# Mutations in a minibinder against ribosomal RNA small subunit methyltransferase G

The target was ribosomal RNA small subunit methyltransferase G from Eubacteriales.

Target sequence: MPSEEIARLAEMAERKLGLFLSEEQIARFSVYADMLLEWNTRVNLTRITAPEDMVVKHFLDSLVLAGYELGGTFCDVGTGAGFPGIPLKIAIPDLKMTLVDSAAKKVVFLRAVCAKLSLKGAECLQMRVEDLGHLGGARAGFDSAAARGVAVLPVVLEYVLPLLKRGGLFFALKGTRAAEEIAMSGRALGLLGGEIEEVRDFGLGPQAEHRALILVRKVKETPAGYPRRAGIPGKKPLL

Starting binder sequence: MKFDFEFANEMMKRLVKVYKKRRKRSGNEEELLEYFRRILRTVFRRASDEEFEEFFEEFKELIKED

Computed backbone of the complex, before any changes:
């Protein structure tokens, strides 16, 4: 990762997000970026490999969430290569981070990153998120959660709402189809105990590029039958 | 302080198109409109109640257009 692009991350984080990154945090982002590029030759982690695009579309996009009160415990659902979870953990060292993905190769990568960066209080779980939603200690156990690029909103609501404490907050990072996904979600929200609290543009990249952040509050308990058996939410969304 | 509603208006325009598609399949248009009103309130959360009502009246006019 070129040093000027990591310096650009620090500059943009401060200017766009009001987020000050220490020299140690900046160094951790540099190592993480190098590991992403290295491992991506063997594991399909990301299509975005240009340094400038990685800074904006992966790191800065993820760091938008640092402007919110995340509480003490955070679950990154279907984390993939660690977005948004790893950037958030670097920026907020005291946040207890749980990174969940079902893909073995991605979990191996995530564990390597956490070890290399000495991320204390980060946990990497290889599981189907539907199973995690029924596991004691995890069900209704998180203050906040996020998902990026996992599934359409009604499906990801079934993955995430069971994991949240009542009053917890889900951050859904969406692209240009956010309006369509919101419109599909009324039944899922009602059944799962969530309400959309905010929809905002966080467009940090090129002027023509917009991303939508959807905040969903868990306002009542999720019935015990959700999440349904692994695979069913994706195959038969709550529409 | 003035708030920029550019994003919210873009979302509203997309929601108009989505509403028109959904009402063709909806058995209860009153319920559908109320759901979209709630979505729009969150999209325009920084608007005053008076400003929001103006935006929602615009939404209702736009869904009448072909």
């Amino acid at each position: 990762m070129p040093s000027e692009e990591i310096a650009r991350l620090a500059e943009m984080a401060e200017r766009k997000l009001g987020l000050f990154l220490s020299e140690e945090q900046i160094a951790r982002f540099s190592v993480y970026a190098d590991m992403l590029l290295e491992w991506n030759t063997r594991v399909n982690l990301t299509r975005i490999t240009a340094p400038e695009d990685m800074v904006v579309k992966h790191f800065l996009d993820s760091l938008v969430l640092a402007g919110y009160e995340l509480g003490g415990t955070f679950c990154d659902v279907g984390t993939g290569a660690g977005f948004p979870g790893i950037p958030l953990k670097i920026a907020i060292p005291d946040l207890k981070m749980t990174l969940v993905d079902s893909a073995a190769k991605k979990v191996v990568f995530l564990r390597a990153v956490c070890a290399k960066l000495s991320l204390k209080g980060a946990e990497c779980l290889q599981m189907r998120v539907e199973d995690l939603g029924h596991l004691g200690g995890a069900r209704a156990g998180f203050d906040s959660a996020a998902a990026r690029g996992v599934a359409v909103l009604p499906v990801v609501l079934e993955y995430v709402l069971p994991l949240l404490k009542r009053g917890g907050l889900f951050f859904a990072l969406k692209g240009t189809r956010a309006a369509e996904e919101i419109a599909m979600s009324g039944r899922a929200l009602g059944l799962l105990g969530g309400e959309i609290e905010e929809v905002r543009d966080f467009g940090l990249g090129p002027q023509a590029e917009h991303r939508a952040l959807i905040l969903v509050r868990k306002v009542k308990e999720t019935p015990a039958g959700y999440p349904r058996r692994a695979g069913i939410p994706g195959k038969k969304p709550l529409l | 302080m003035k708030f920029d509603f550019e994003f919210a208006n873009e979302m509203m325009k997309r929601l108009v198109k989505v509403y028109k598609k959904r009402r063709k399949r909806s058995g209860n248009e009153e319920e559908l409109l109320e759901y979209f009103r709630r979505i729009l309130r969150t999209v325009f959360r920084r608007a005053s109640d008076e400003e929001f009502e103006e935006f929602f009246e615009e939404f209702k006019e736009l869904i009448k257009e072909d």

All structures and binding outcomes here were predicted by computation, and none was measured.

## Lysine in place of Arg45, leucine in place of Glu65

With lysine in place of Arg45 and leucine in place of Glu65, the binder showed a predicted gain in affinity over the starting design. Both positions lay in binder loops. Lys45 kept the arginine's packing and salt bridge with the target's Glu198, while neither residue at position 65 touched the target steadily. These contacts did not explain the gain, and neither mutation could be credited alone. The mutant became the incumbent, the best design so far.

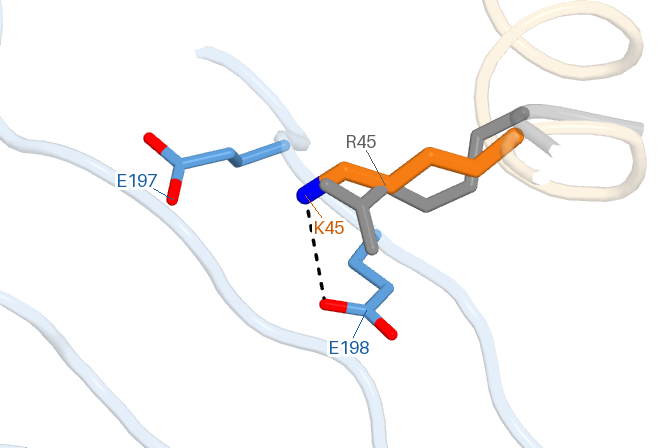
Lysine in place of Arg45 near Glu197 and Glu198, with the old side chain gray, the new one orange and target residues blue. The close-ups each come from a single predicted structure, whose polar contacts are dashed; the text goes by what most predictions agree on, which may be fewer bonds.

## Threonine in place of Tyr35, aspartate in place of Arg46

Threonine in place of Tyr35, with aspartate in place of Arg46, appeared to impair predicted binding severely, and the mutant could not be placed reliably. Tyr35, in the second helix, had hydrogen-bonded to the backbone of the target's Ile182 and rested against its Ala183, Gly186 and Leu189. Threonine was probably too short to do the same, although the charge reversal at loop position 46, near the target's Arg200, may also have mattered.

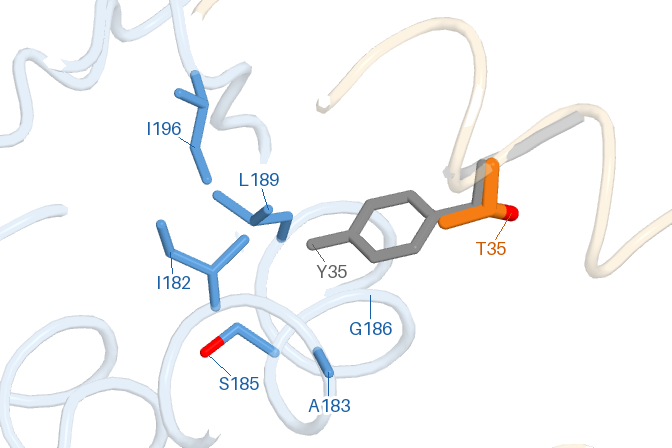
Threonine in place of Tyr35, overlaid on the incumbent's pose near target residues Ile182, Ala183, Gly186 and Leu189.

## Glutamine in place of Leu15, lysine in place of Tyr35

In the modelled complex, the mutant with glutamine in place of Leu15 and lysine in place of Tyr35 bound far less favorably than the incumbent. No dependable pose emerged. Leu15, in the first helix, had covered the target's Ala179. Both mutations brought polar groups to largely nonpolar patches, where shedding water would be costly, and either could have caused the loss.

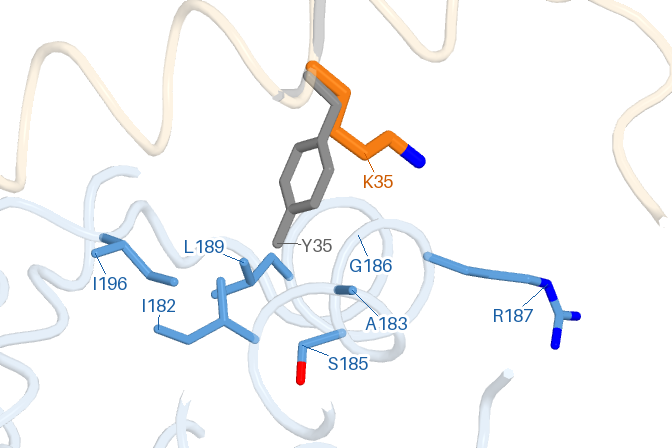
Lysine in place of Tyr35, overlaid on the incumbent's pose near target residues Ile182, Ala183, Gly186 and Leu189.

## Alanine in place of Leu15, isoleucine in place of Arg22

Put simply, alanine in place of Leu15 and isoleucine in place of Arg22 were predicted to make the binder stick much less tightly. Its position on the target became uncertain. Alanine offered less surface to the target's Ala179, and isoleucine could not supply the side-chain hydrogen bond that Arg22, in the first helix, had made to the backbone of the target's Ala183. The two effects could not be separated.

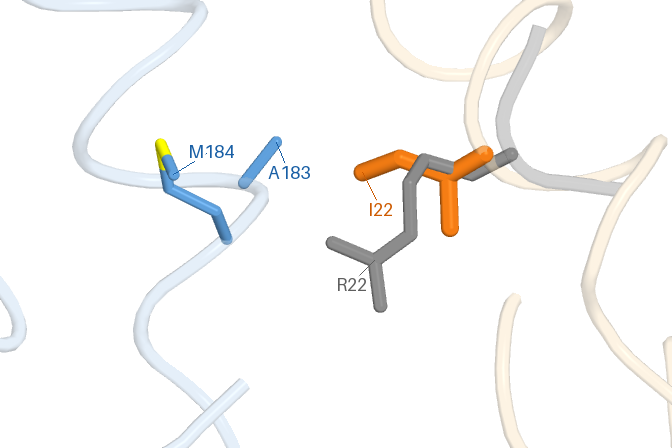
Isoleucine in place of Arg22, overlaid on the incumbent's pose near target residues Ala183 and Met184.

## Tryptophan in place of Phe36, isoleucine in place of Lys45

Carrying tryptophan in place of Phe36 and isoleucine in place of Lys45, the binder was greatly impaired in predicted binding and lacked a credible pose. Phe36, in the second helix, had touched the target's Ala183, where a larger ring may not have fitted. Isoleucine also removed the charge that had paired with the target's Glu198.

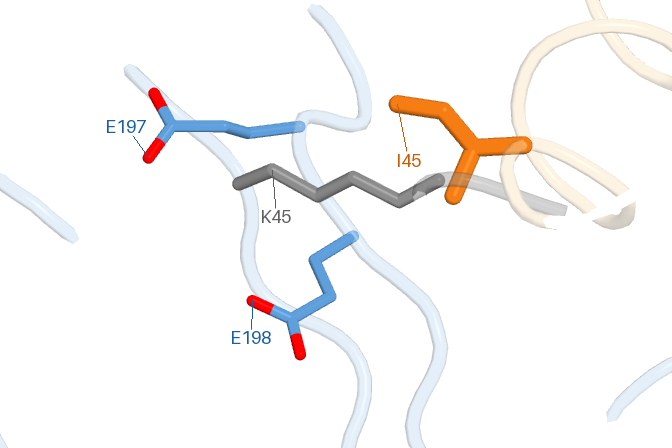
Isoleucine in place of Lys45, near target residues Glu197 and Glu198.

## Tryptophan in place of Phe7, glycine in place of Arg46

With tryptophan in place of Phe7 and glycine in place of Arg46, the binder showed approximate parity with the incumbent in predicted affinity. The new ring, in the first helix, kept the phenylalanine's contacts with the target's Val199, Arg200 and Asp201 and also reached its Ala212. The binder's Arg14 now touched the target's His210, and glycine removed a positive charge from beside the target's Arg200. These changes brought no net benefit, and neither mutation was retained.

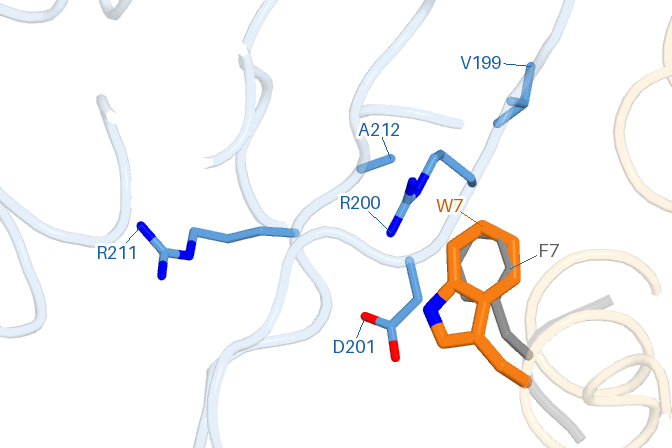
Tryptophan in place of Phe7, near target residues Val199, Arg200, Asp201 and Ala212.

## Phenylalanine in place of Leu15, leucine in place of Ile39

Phenylalanine in place of Leu15, with leucine in place of Ile39, appeared to impair modelled binding. Phe15 extended beyond the target's Ala179 to its Ile182. In the second helix, Leu39 kept the contact with Ile182 but exchanged the target's Ile196 for its Ala183. The hydrogen bond from the binder's Tyr35 moved from Ile182 to Ala183, and the binder's Phe36 and Thr42 lost contact with the target's Ala183 and Glu197, respectively. This rearrangement apparently outweighed a new salt bridge between the binder's Arg46 and the target's Glu198.

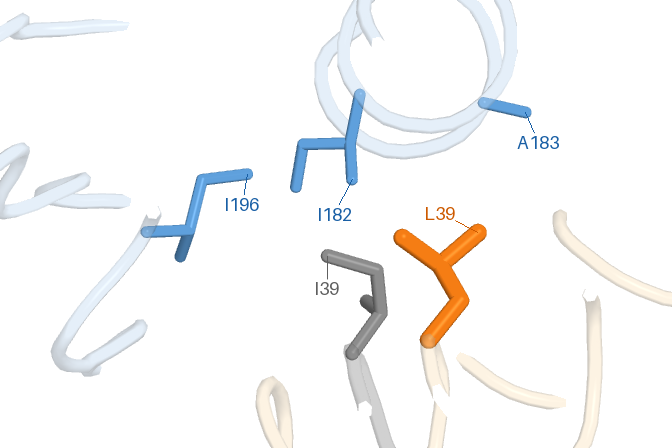
Leucine in place of Ile39, near target residues Ile182, Ala183 and Ile196.

## Glutamate in place of Phe7

In the computed complex, the mutant with glutamate in place of Phe7 bound far less favorably than the incumbent, with no trustworthy placement. The mutation removed the ring that had lain across the target's Val199, Arg200 and Asp201. A carboxylate was probably a poor substitute for that broad nonpolar face, and it may have been repelled by Asp201.

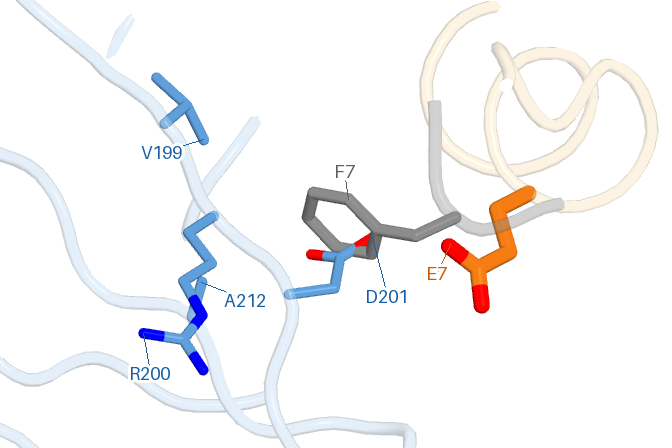
Glutamate in place of Phe7, near target residues Val199, Arg200 and Asp201.

## Tryptophan in place of Phe7

Tryptophan in place of Phe7, this time alone, was predicted to make the binder stick much less tightly. It could no longer be positioned with confidence. Aromatic character was therefore not sufficient beside the target's Val199. Because the same ring had been tolerated alongside the binder's Gly46, its effect seemed to depend on context, for reasons the contacts did not reveal.

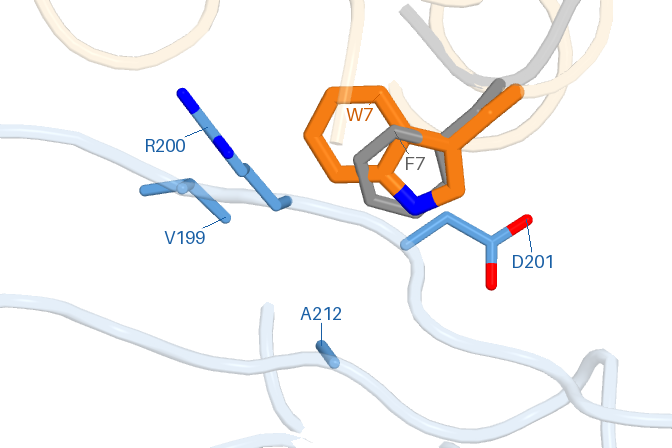
Tryptophan in place of Phe7, near target residues Val199, Arg200, Asp201 and Ala212.

## Methionine in place of Phe7 and Leu15

Carrying methionine in place of both Phe7 and Leu15, the binder was severely impaired in predicted binding, and its pose was unresolved. Methionine preserved nonpolar character, but its flexible chain may have fitted less well than the ring at the target's Val199 or the branched leucine at its Ala179. Either mutation could have been responsible.

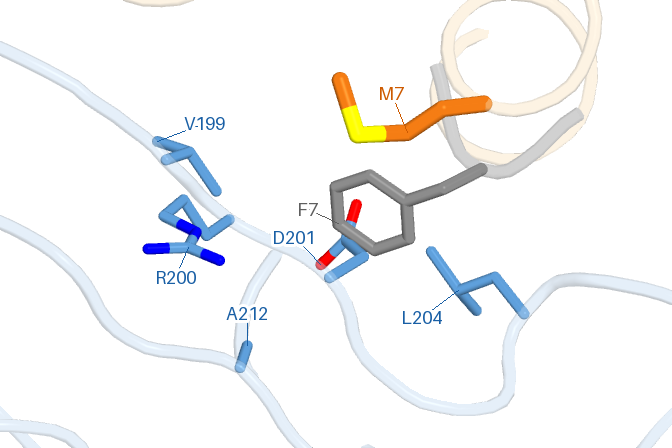
Methionine in place of Phe7, near target residues Val199, Arg200 and Asp201.

## Serine in place of Glu10

With serine in place of Glu10, the binder's predicted affinity roughly matched the incumbent's. Neither side chain at this first-helix position made lasting contact with the target, which probably explained why size and charge mattered little. Glu10 was kept.

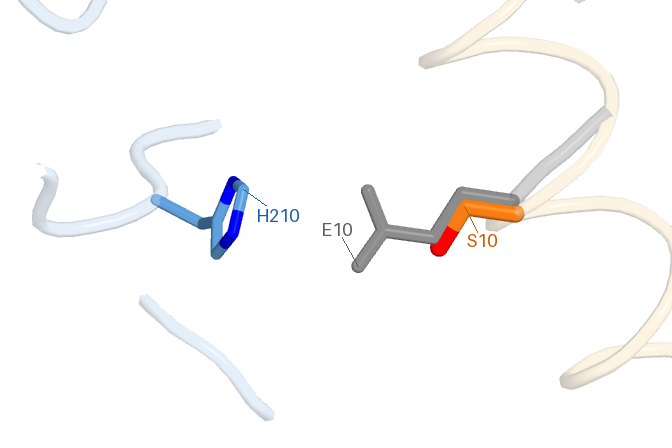
Serine in place of Glu10, with target residue His210.

## Glutamate in place of Lys45

Glutamate in place of Lys45 appeared to weaken predicted binding. The side chain still lay against the target's Glu198, but the salt bridge gave way to a pairing of negative charges, a likely source of the loss. Elsewhere, the binder's Thr42 lost contact with the target's Ile196, and its Phe7 reached the target's His210.

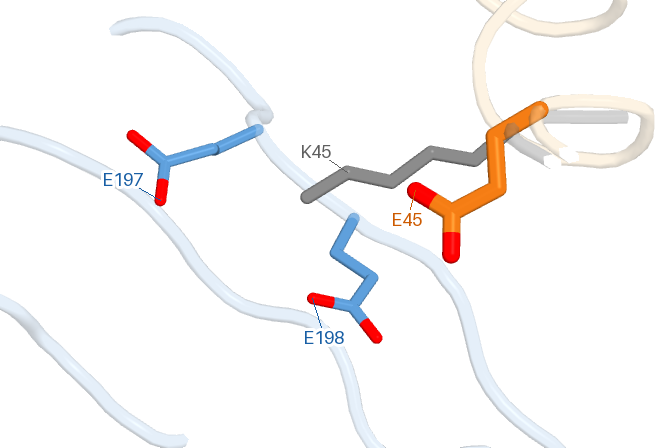
Glutamate in place of Lys45, near target residues Glu197 and Glu198.

## Alanine in place of Thr42

In the modelled complex, the mutant with alanine in place of Thr42 bound far more favorably than the incumbent, and succeeded it. Threonine, in the second helix, had rested against the target strand at Ile196, Glu197 and Glu198. Alanine kept Ile196 and Glu198 and gained a backbone-to-backbone hydrogen bond with the target's Val199. The smaller side chain probably let the two main chains approach closely enough to pair. The salt bridge to Glu198 also passed from the binder's Lys45 to its Arg46.

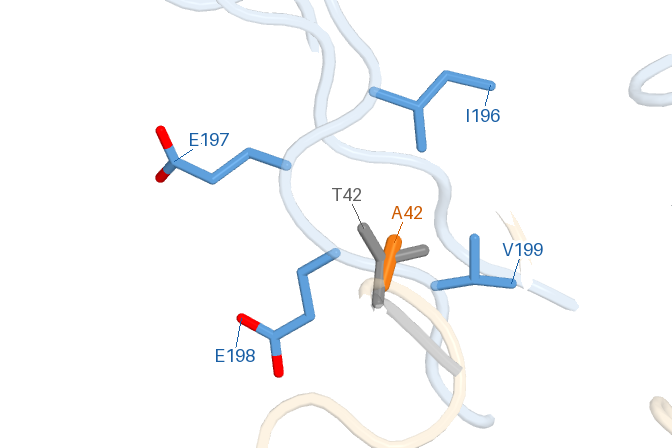
Alanine in place of Thr42, near target residues Ile196, Glu197, Glu198 and Val199.

## Glutamine in place of Arg22

Glutamine in place of Arg22 was predicted to leave the binder sticking about as tightly as before. Like arginine, it touched the target's Ala183 and hydrogen-bonded to its backbone, suggesting that a neutral donor could serve as well as a charged one. The incumbent kept Arg22.

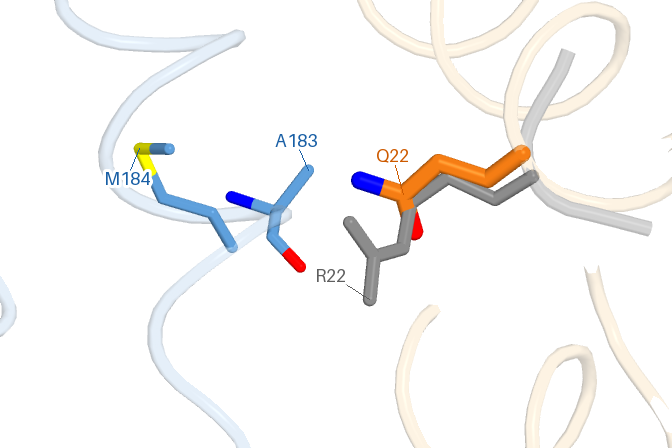
Glutamine in place of Arg22, near target residues Ala183 and Met184.

## Phenylalanine in place of Leu15

Carrying phenylalanine in place of Leu15 as its only new mutation, the binder was greatly impaired in predicted binding. The ring again touched the target's Ile182 as well as its Ala179, so added contact did not mean a better fit. The contacts showed no clear cause, though the ring may have been too bulky for the space between the helices.

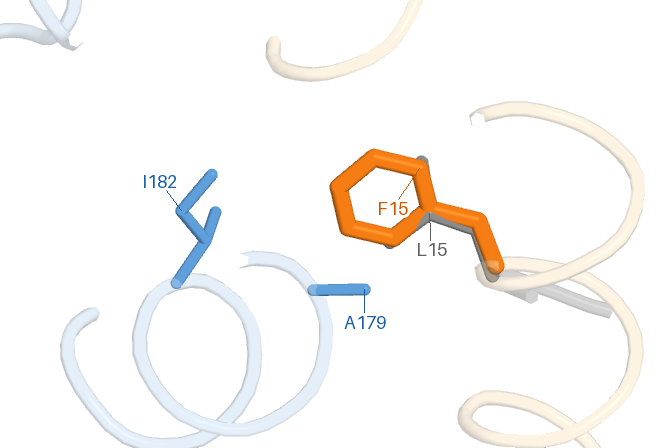
Phenylalanine in place of Leu15, near target residues Ala179 and Ile182.

## Glutamine in place of Arg46

With glutamine in place of Arg46, the binder remained about level with the incumbent in predicted affinity. Arginine had formed a salt bridge with the target's Glu198 while lying near its like-charged Arg200, whereas glutamine only grazed them. Losing an attraction and a repulsion together may have cancelled out. The mutation was not adopted.

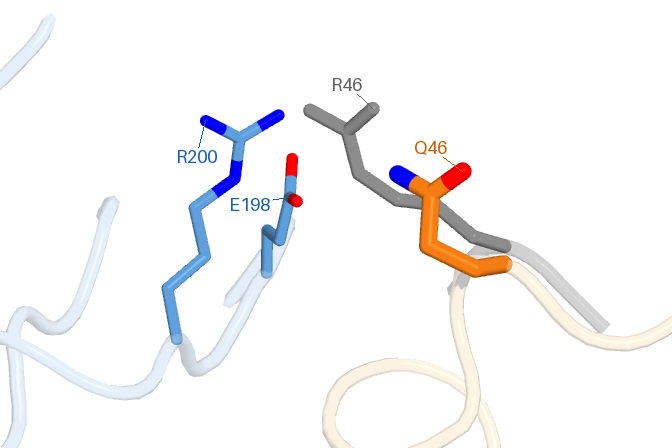
Glutamine in place of Arg46, near target residues Glu198 and Arg200.

## Histidine in place of Val18

Histidine in place of Val18 appeared to improve predicted binding. From the first helix, valine had touched the target's Ala179 and Glu180, and histidine reached its Ala183 as well. The flat, polar ring plausibly suited a surface where small alanines bordered a charged residue. The gain came even though the binder's Arg46 lost its salt bridge to the target's Glu198, and this mutant became the incumbent.

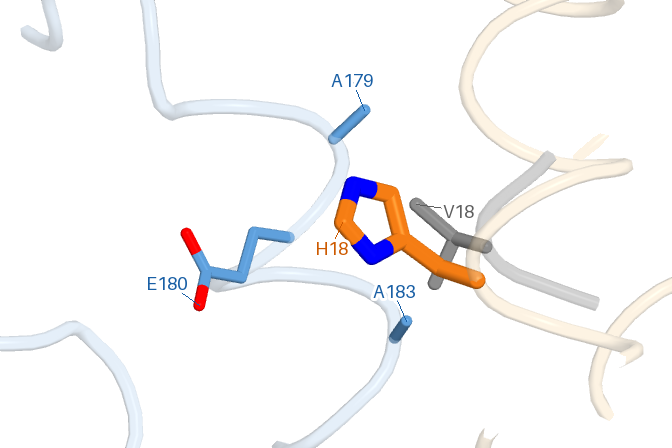
Histidine in place of Val18, near target residues Ala179, Glu180 and Ala183.

## Histidine in place of Phe7, tyrosine in place of His18

In the computed complex, the mutant with histidine in place of Phe7 and tyrosine in place of His18 bound far less favorably than the incumbent, without a convincing pose. Histidine offered a smaller, more polar ring to the target's Val199, while tyrosine may have crowded the target helix around Ala179 and Ala183. Their contributions could not be distinguished.

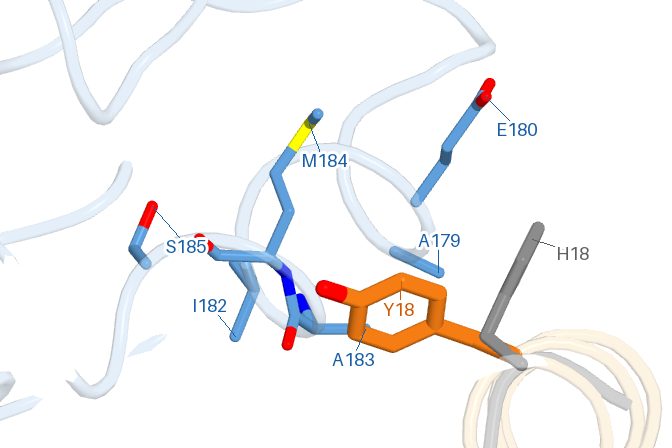
Tyrosine in place of His18, overlaid on the incumbent's pose near target residues Ala179, Glu180 and Ala183.

## The resulting design and the target's preferences

The best design carried histidine in place of Val18, alanine in place of Thr42, lysine in place of Arg45 and leucine in place of Glu65. It was predicted to bind far better than the starting design, with a confidently modelled interface.

Final binder sequence: MKFDFEFANEMMKRLVKHYKKRRKRSGNEEELLEYFRRILRAVFKRASDEEFEEFFEEFKELIKLD

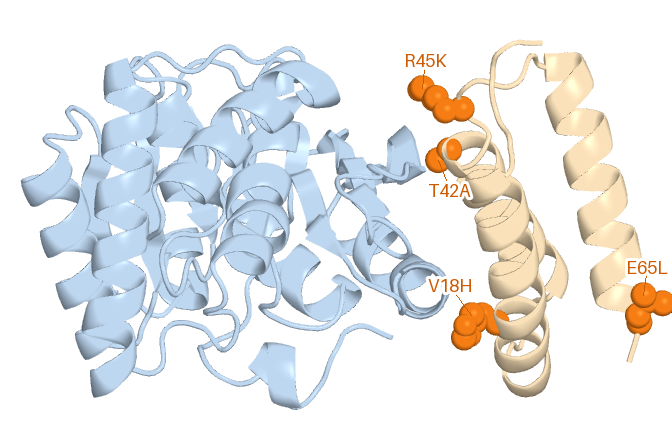
The whole final complex, with the target pale blue, the binder pale orange and side chains that differ from the start as orange spheres.

Along the target strand from Ile196 to Val199 and the residues just beyond it, the predictions favored a small side chain at binder position 42, which allowed backbone pairing with Val199, and phenylalanine at position 7. The binder's Val43 also touched Val199 but was never varied. Near the target's Glu198, lysine was preferred to glutamate at position 45, although the final model kept no salt bridge there.

Against the target helix from Ala179 to Leu189, the predictions favored leucine at binder position 15 and histidine at 18. They also supported keeping the binder's hydrogen-bonding Tyr35 and nonpolar Phe36 and Ile39, though these were changed only alongside other mutations. The binder's Met11, also against Ala179, went untested. Binder positions 10, 22 and 46 tolerated the neutral polar replacements tried singly.

The clearest things to avoid, according to the predictions, were glutamate at binder position 7 or 45, phenylalanine at 15, and tryptophan alone at 7. Overall, the models favored side chains sized to let the binder sit close to the target over ones that simply touched more of it.